# A nanobody against an Azospirillum OmpR/PhoB-type domain protein

The surface this nanobody covers is made of strands near the target's N-terminus, with neighbouring loops and helices. The target is an OmpR/PhoB-type domain-containing protein from an unclassified Azospirillum. All structures and binding effects here are predicted rather than measured.

Target sequence: MEGVLSLGVFGLPHRQLEAVRAGAFELLDVSPDQAAAAPVAAFLLGWDGQAPAAARRVRGAGYGGPLIAALDGHNVDAIAAALAHGCDDAQAFPLHPRELAARIAAIRRRAAPPLRTRVRCGRLEIGRDGSDPLVDGKPLKVSPNCAKVLGIVAAARHPVPLPRIATALYGDDPPPSKTVNTYLCMLRSIMAAATGEDGWLALHDGGYVLHRPVG

Starting nanobody: QVQLQESGGGLVQAGGSLRLSCAVSGSSISRLNMGWYRQAPGKQREFVASISFEGNTNYRDSVKGRFTISRDNAKNTVYLQMNSLKPEDTAVYYCNAWPPDLLGLGLGYNYWGQGTQVTVSS

Predicted complex (target, then binder):
């Protein structure tokens, strides 16, 4: 079966869900405590007297995706409370499915790293698309896989363990992690030679990060 | 394409046990998070259990201690052992699979099986 976009729902009365059910979403009943373990594109939270606690529980459980409060009408106090308690948006429901999809996309754009194809780290400018990295504006010639490894680490918000780099690079059938480690060693050498500085690719908490060397 | 096929459902008396299986084709489950959801008529599909590609498990509160999710990557199969079944566990059970969200963005994309009926008689 092909993949389907899913929305987590909690605390919404039936009337608020009618229009969304007519859209191309699968609605999943997921408690706030389980939000981070659910494969949802967004979490919709019915806004009643218990909703501020539920919103805090969704975020406290580690859910970092779009969280939208479903209001029963326009209410400035409810909107303010929803945003204050960790929601990204607050809207009166029922809401047209196309508008909901657009709002989810907008939240993701604000939360994502800049949408540019390149990331800057001091003297480095790094592509996420396999293009050559730049050092002081000039191309640094590396293999396509080295460029992709560098891009994966540069785009990540947290340290990236070798198995995750391998999965991101090769998908379902990665080579042994030794191969990825070879690319990291090559990158360290090439970057040090090009910049005169070590430490661009560092190991922290079992994963790799890109950061500007201090020395 | 990734395809999921559930099996092992059926009719069982309250207090009984069933083991559901989810065979996956088109991709290795070793890099996939796997889960079980269930849906009774007229209700939303609800979370039951999940197991990450790293082996971390999560359970709906009402099934904790009675249900156990496990994975066998060599057989490309995920299992749900259901013990001490109750009439309220009656539902169609769906297996799903989704890739890890390495960037923490809440991607929401996943694959579903066709479901297997579990009926628990009182």

Numbering runs sequentially along each chain, without an antibody scheme. At the outset, the binder's framework lies against target residues 26–29, while its third binding loop, CDR3, pairs backbone to backbone with target V4 and S6. Each round mutates the working design, the best so far.

## CDR3 beside the target's N-terminus

Round 1. Does Y111I improve complementarity with the target?

Result: Yes, predicted binding improves. In CDR3, the tyrosine rests against target E2 and G3, whereas isoleucine meets target M1, plausibly a better partner for a nonpolar side chain. The binder shifts, losing contact between its Y109 and target G3, and a backbone hydrogen bond between its N110 and target V4. Y111I is kept.

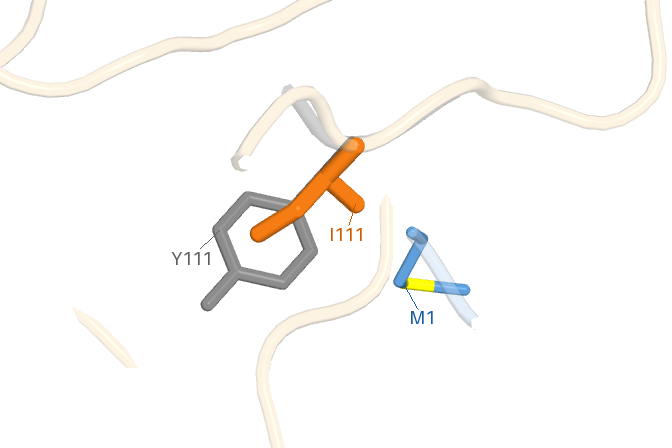
Y111I beside target M1, with the old side chain gray, the new one orange and target residues blue. Only one of the repeated predictions is pictured each time, with dashes for its possible hydrogen bonds; a bond that most other predictions lack is treated as absent in the text.

Round 2. Assume N110F is introduced. Is binding predicted to drop?

Result: Yes, it is predicted to drop steeply. The asparagine sits against target P39, and with phenylalanine the binder has no reliable placement. The ring may be too large for this spot. The working design keeps N110.

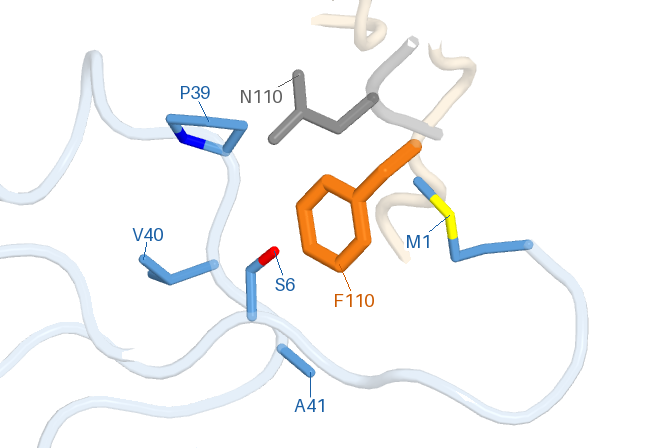
N110F with target M1, S6, P39, V40 and A41.

Round 3. With L102I/N110S, would the binder hold on more firmly?

Result: Yes, more firmly in the prediction. Position 102 has no steady contact before or after, and serine still touches target P39. The pose shifts, however, and binder G104, L107 and G108 gain backbone hydrogen bonds to target G65, V40 and P39, respectively. A smaller residue may let the loop settle closer, though neither mutation is tested alone. Both carry forward.

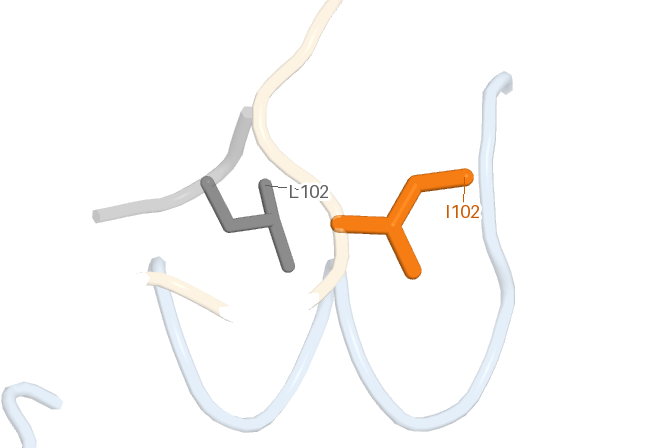
L102I, with no target residue near enough to draw.

## CDR2 and the middle of CDR3

Round 4. For N58T/L105Q, which way does binding move?

Result: Predicted binding hardly moves. In CDR2, threonine preserves the asparagine's contacts with target Q34 and A37. Polar glutamine gives up the leucine's packing against target A111 and A112 and its backbone bond to target R108. Two more loop bonds go, while new contacts with target V4 and E26 may compensate. Neither mutation is kept.

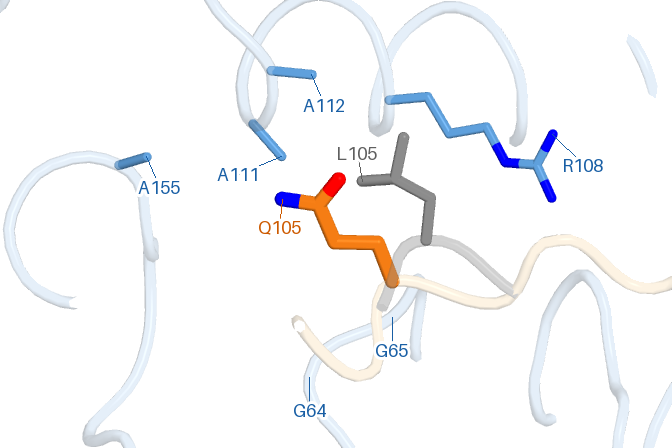
L105Q among target G64, G65, R108, A111 and A112.

Round 5. Does S52F/L107S make a better fit?

Result: No, modelled binding is about the same. Phenylalanine reaches target A37, adding nonpolar contact where serine has no steady partner. But position 107 loses its backbone bond to target V40, and bonds to target G65 and P39 go too. Gains and losses seem to cancel, and the working design stands.

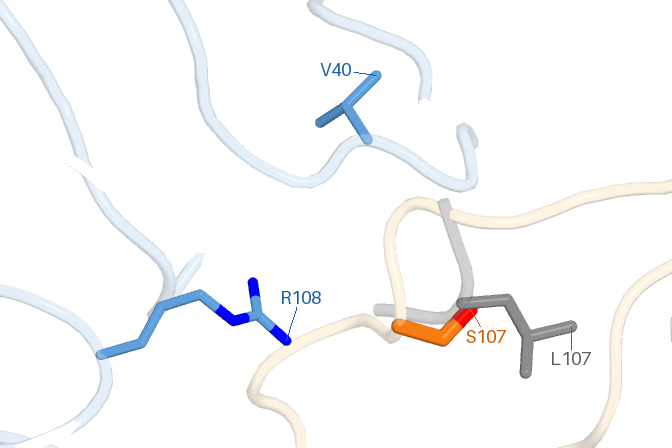
L107S near target V40 and R108.

Round 6. Suppose we introduce S30F/S52F/G106P. Is binding expected to fall?

Result: No, it is expected to stay level. Position 30, in CDR1, makes no lasting contact either way. Binder F52 again meets target A37, and proline preserves the glycine's backbone bond to target R108. Lost bonds to target V40 and P39 may offset the added packing. The set is left behind.

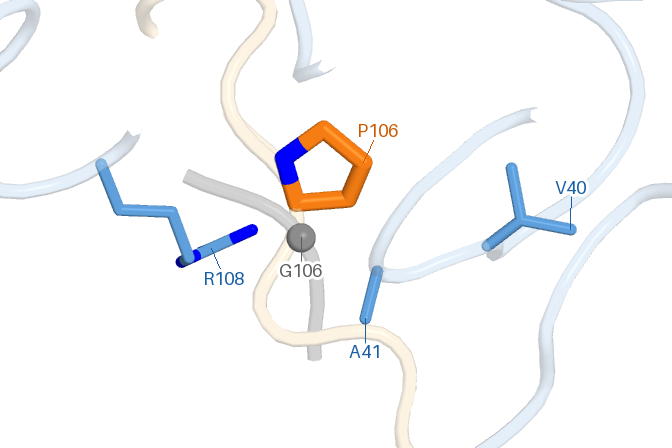
G106P with target V40, A41 and R108.

Round 7. Would R31K/L105M/L107I tighten the grip?

Result: No, the predicted grip is much as before. Lysine keeps the positive charge but loses the arginine's salt bridge to target D172. The two CDR3 replacements stay hydrophobic and retain their backbone bonds to target R108 and V40, which may explain the tolerance. None is adopted.

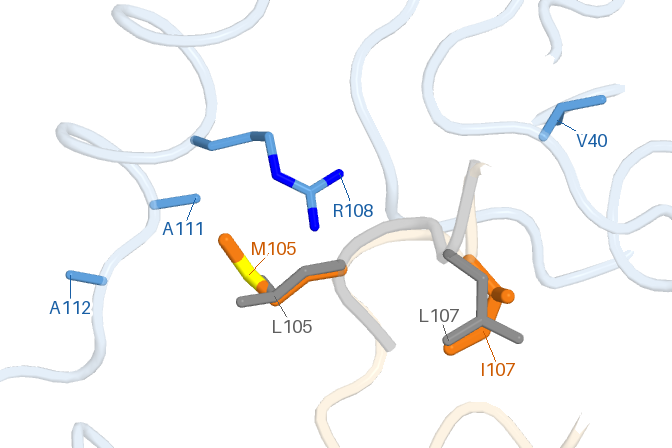
L105M/L107I beside target V40, R108, A111 and A112.

Round 8. In which direction does S52F/G106P/L107S take binding?

Result: Upward: predicted binding improves. Binder F52 meets target A37 and P106 holds the bond to target R108, while S107 loses the bond to target V40. In the shifted pose, binder F47, P99 and L103 gain packing against target A37, M1 and A155, respectively.

Only G106P separates this variant from round 5, so proline helps here, perhaps by restricting the loop's shape. Its presence brings no net gain in round 6, suggesting that it depends on its neighbours. All three join the working design.

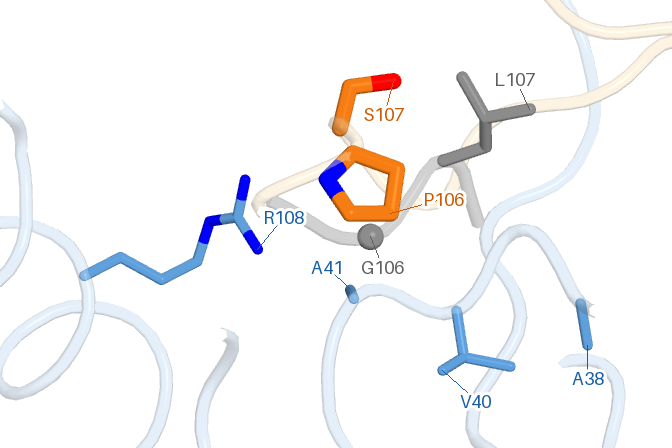
G106P/L107S with target A38, V40, A41 and R108.

## The CDR3 segment along the target's first strand

Round 9. Does Y109R improve the match between the surfaces?

Result: No, computed binding is essentially unchanged. Arginine's long side chain covers target G3, V4 and L5 as tyrosine does, so the ring appears dispensable. An added hydrogen bond to the target's G3 backbone brings no evident benefit. Y109 stays.

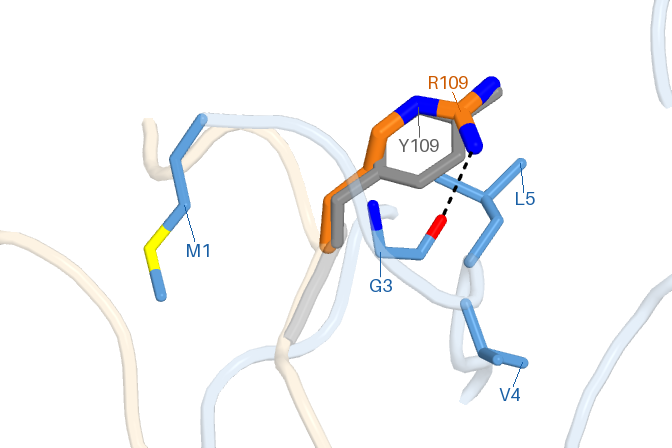
Y109R against target M1, G3, V4 and L5.

Round 10. Assume E54T/I102L/S110D is made. Is binding predicted to weaken?

Result: Yes, the prediction is far weaker, with no dependable pose. Binder E54 and I102 only graze the target, but S110 now bonds to the backbone of target V4 and nestles against target P39. A charge in that nonpolar setting is a likely culprit, though it is not isolated. All three are discarded.

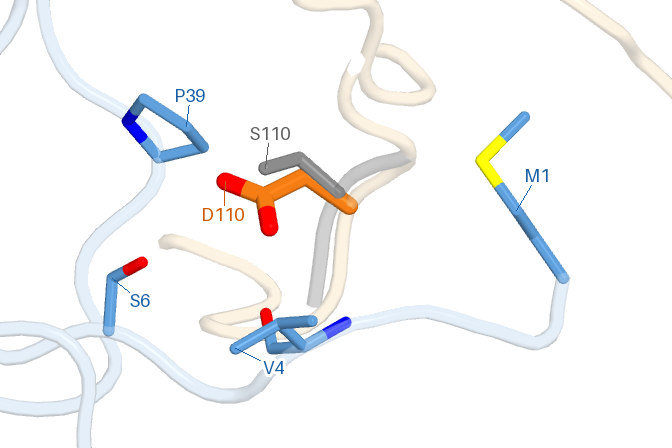
S110D overlaid on the earlier pose, with target M1, V4, S6 and P39.

Round 11. Would a binder carrying L105R/G108T/S110V hold more tightly?

Result: No, far less tightly, as modelled. Arginine loses the leucine's packing against target R108, possibly through charge repulsion. Threonine and valine both touch the target, yet the backbone bonds from these positions to target S6 and V4 disappear. Their branched side chains may pry the paired backbones apart. The working design is unchanged.

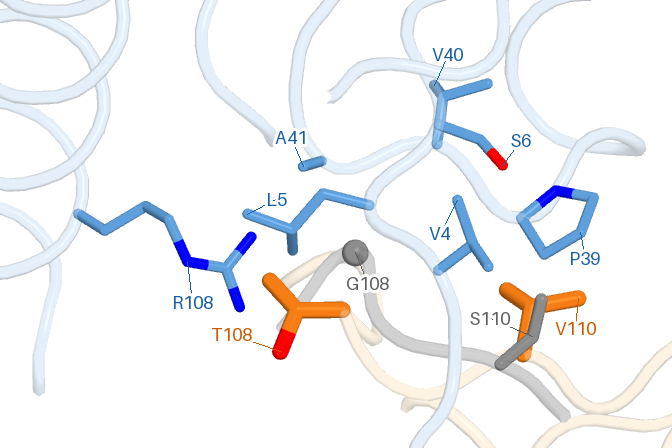
G108T/S110V among target V4, L5, S6, P39, A41 and R108.

## The loops around target R164 and P39

Round 12. What direction does binding take with D101W?

Result: Downward: predicted binding deteriorates. The aspartate's backbone bonds to target R164, whereas tryptophan finds no stable contact, and binder L103 leaves target A155. Since the lost bond involves the backbone, the bulky ring may act by reshaping CDR3. D101 stays.

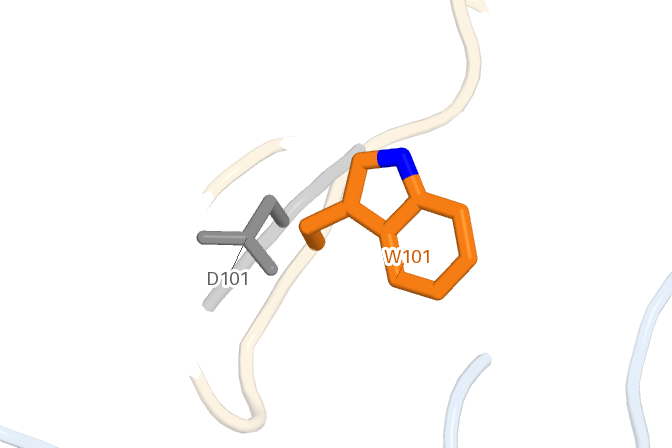
D101W, with no target residue close enough to show.

Round 13. Does E54D improve complementarity?

Result: No, predicted binding stays level. This CDR2 glutamate only brushes target T167, G171, D172 and P174, and the shorter aspartate has no steady contact. There is apparently little to lose. E54 remains.

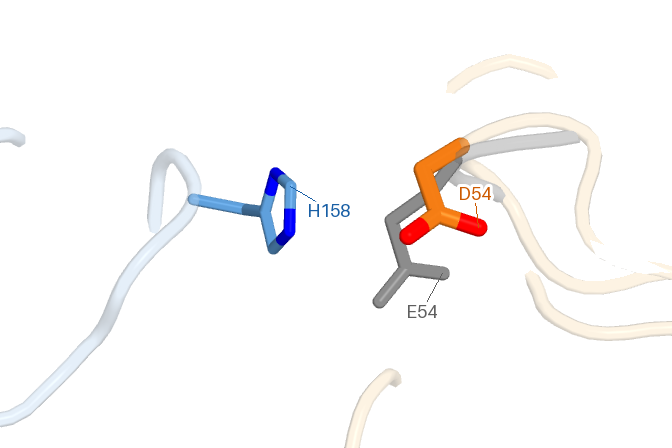
E54D with target H158.

Round 14. Suppose W98E/S107R is introduced. Should we expect binding to drop?

Result: Yes, a large drop is predicted. Glutamate still touches target P39, but replaces a broad ring, well suited to proline, with a small charged group. Arginine adds hydrogen bonds to the backbone of target A36 and A38, yet the pose shifts and packing against target M1, A155 and R108 is lost. Either mutation could be responsible, and neither is kept.

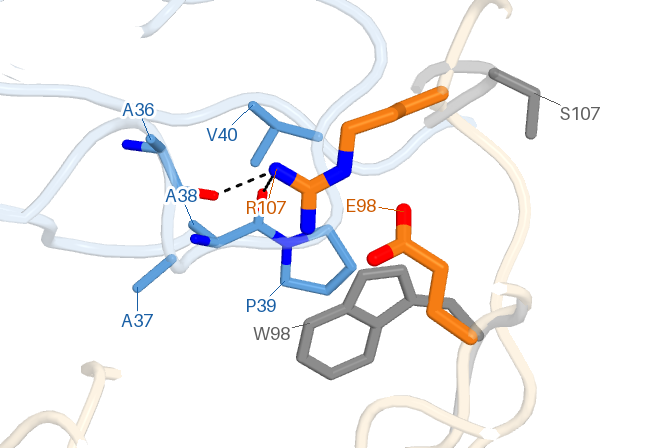
W98E/S107R beside target A36, A37, A38, P39 and V40.

Round 15. Would E54D/Y109F/S110G give a firmer hold?

Result: No, the predicted hold is far weaker, and no trustworthy pose emerges. E54D alone is neutral, and phenylalanine retains the ring that lies along target G3, V4 and L5. Suspicion therefore falls on S110G, which may loosen the backbone paired with target V4, though this is unproven. The set is dropped.

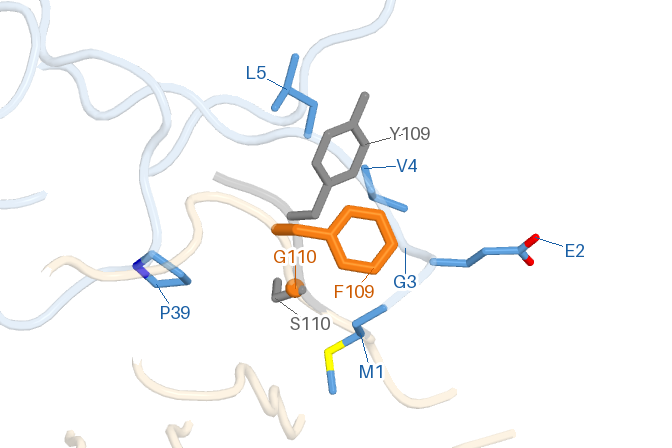
Y109F/S110G overlaid on the earlier pose, with target M1 through L5 and P39.

Round 16. For S50F/G104A/G108L, which way does binding go?

Result: Sharply downward in the prediction. Beforehand, binder S50 skims target A37, G104 bonds to the backbone of target G64 and G65, and G108 pairs with target S6. The variant cannot be placed with confidence. Added bulk may obstruct these close approaches, but no single mutation can be blamed. None is retained.

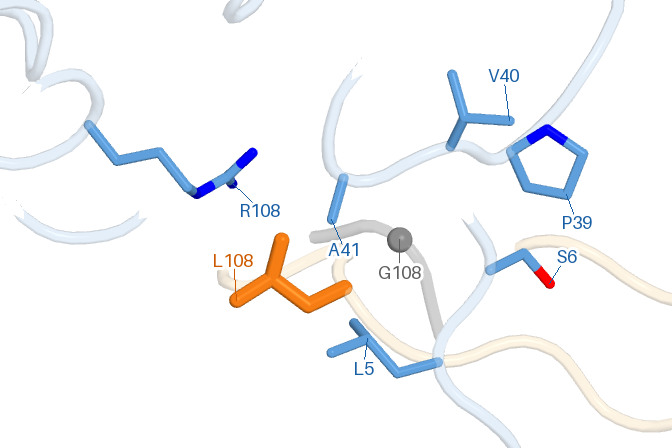
G108L overlaid on the earlier pose, with target L5, S6, P39, V40, A41 and R108.

## The whole interface

The best design comes from round 8 and carries S52F/L102I/G106P/L107S/N110S/Y111I. It is predicted to bind far better than the start, with a confidently modelled interface.

Final sequence: QVQLQESGGGLVQAGGSLRLSCAVSGSSISRLNMGWYRQAPGKQREFVASIFFEGNTNYRDSVKGRFTISRDNAKNTVYLQMNSLKPEDTAVYYCNAWPPDILGLPSGYSIWGQGTQVTVSS

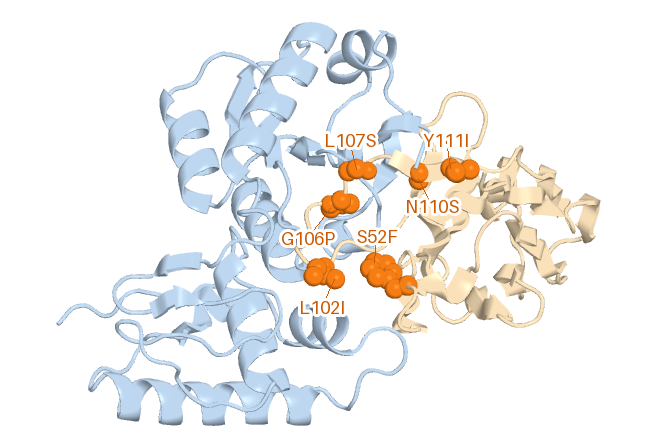
The final complex, with the target pale blue, the binder pale orange and side chains that differ from the start as orange spheres.

What does this target want? The predictions favor a CDR3 whose backbone can come close: glycine at binder 104 and 108, and a small, uncharged serine at 110. They favor isoleucine at 111 against target M1, and proline at 106 together with F52 and S107. Binder 109 accepts either tyrosine or arginine along the target strand.

Nonpolar packing surrounds these bonds, with binder W98 on target P39, F52 on target A37 and L103 on target P113 and A155. The framework's Y37, R45, F47 and W112 hold the strand around target L28, though no round tests them.

The predictions argue against tryptophan at binder 101 and phenylalanine at 110. Less certainly, because the mutations come in groups, they also discourage enlarging the glycines at 104 and 108, trading W98 for an acid, or putting aspartate, valine or glycine at 110.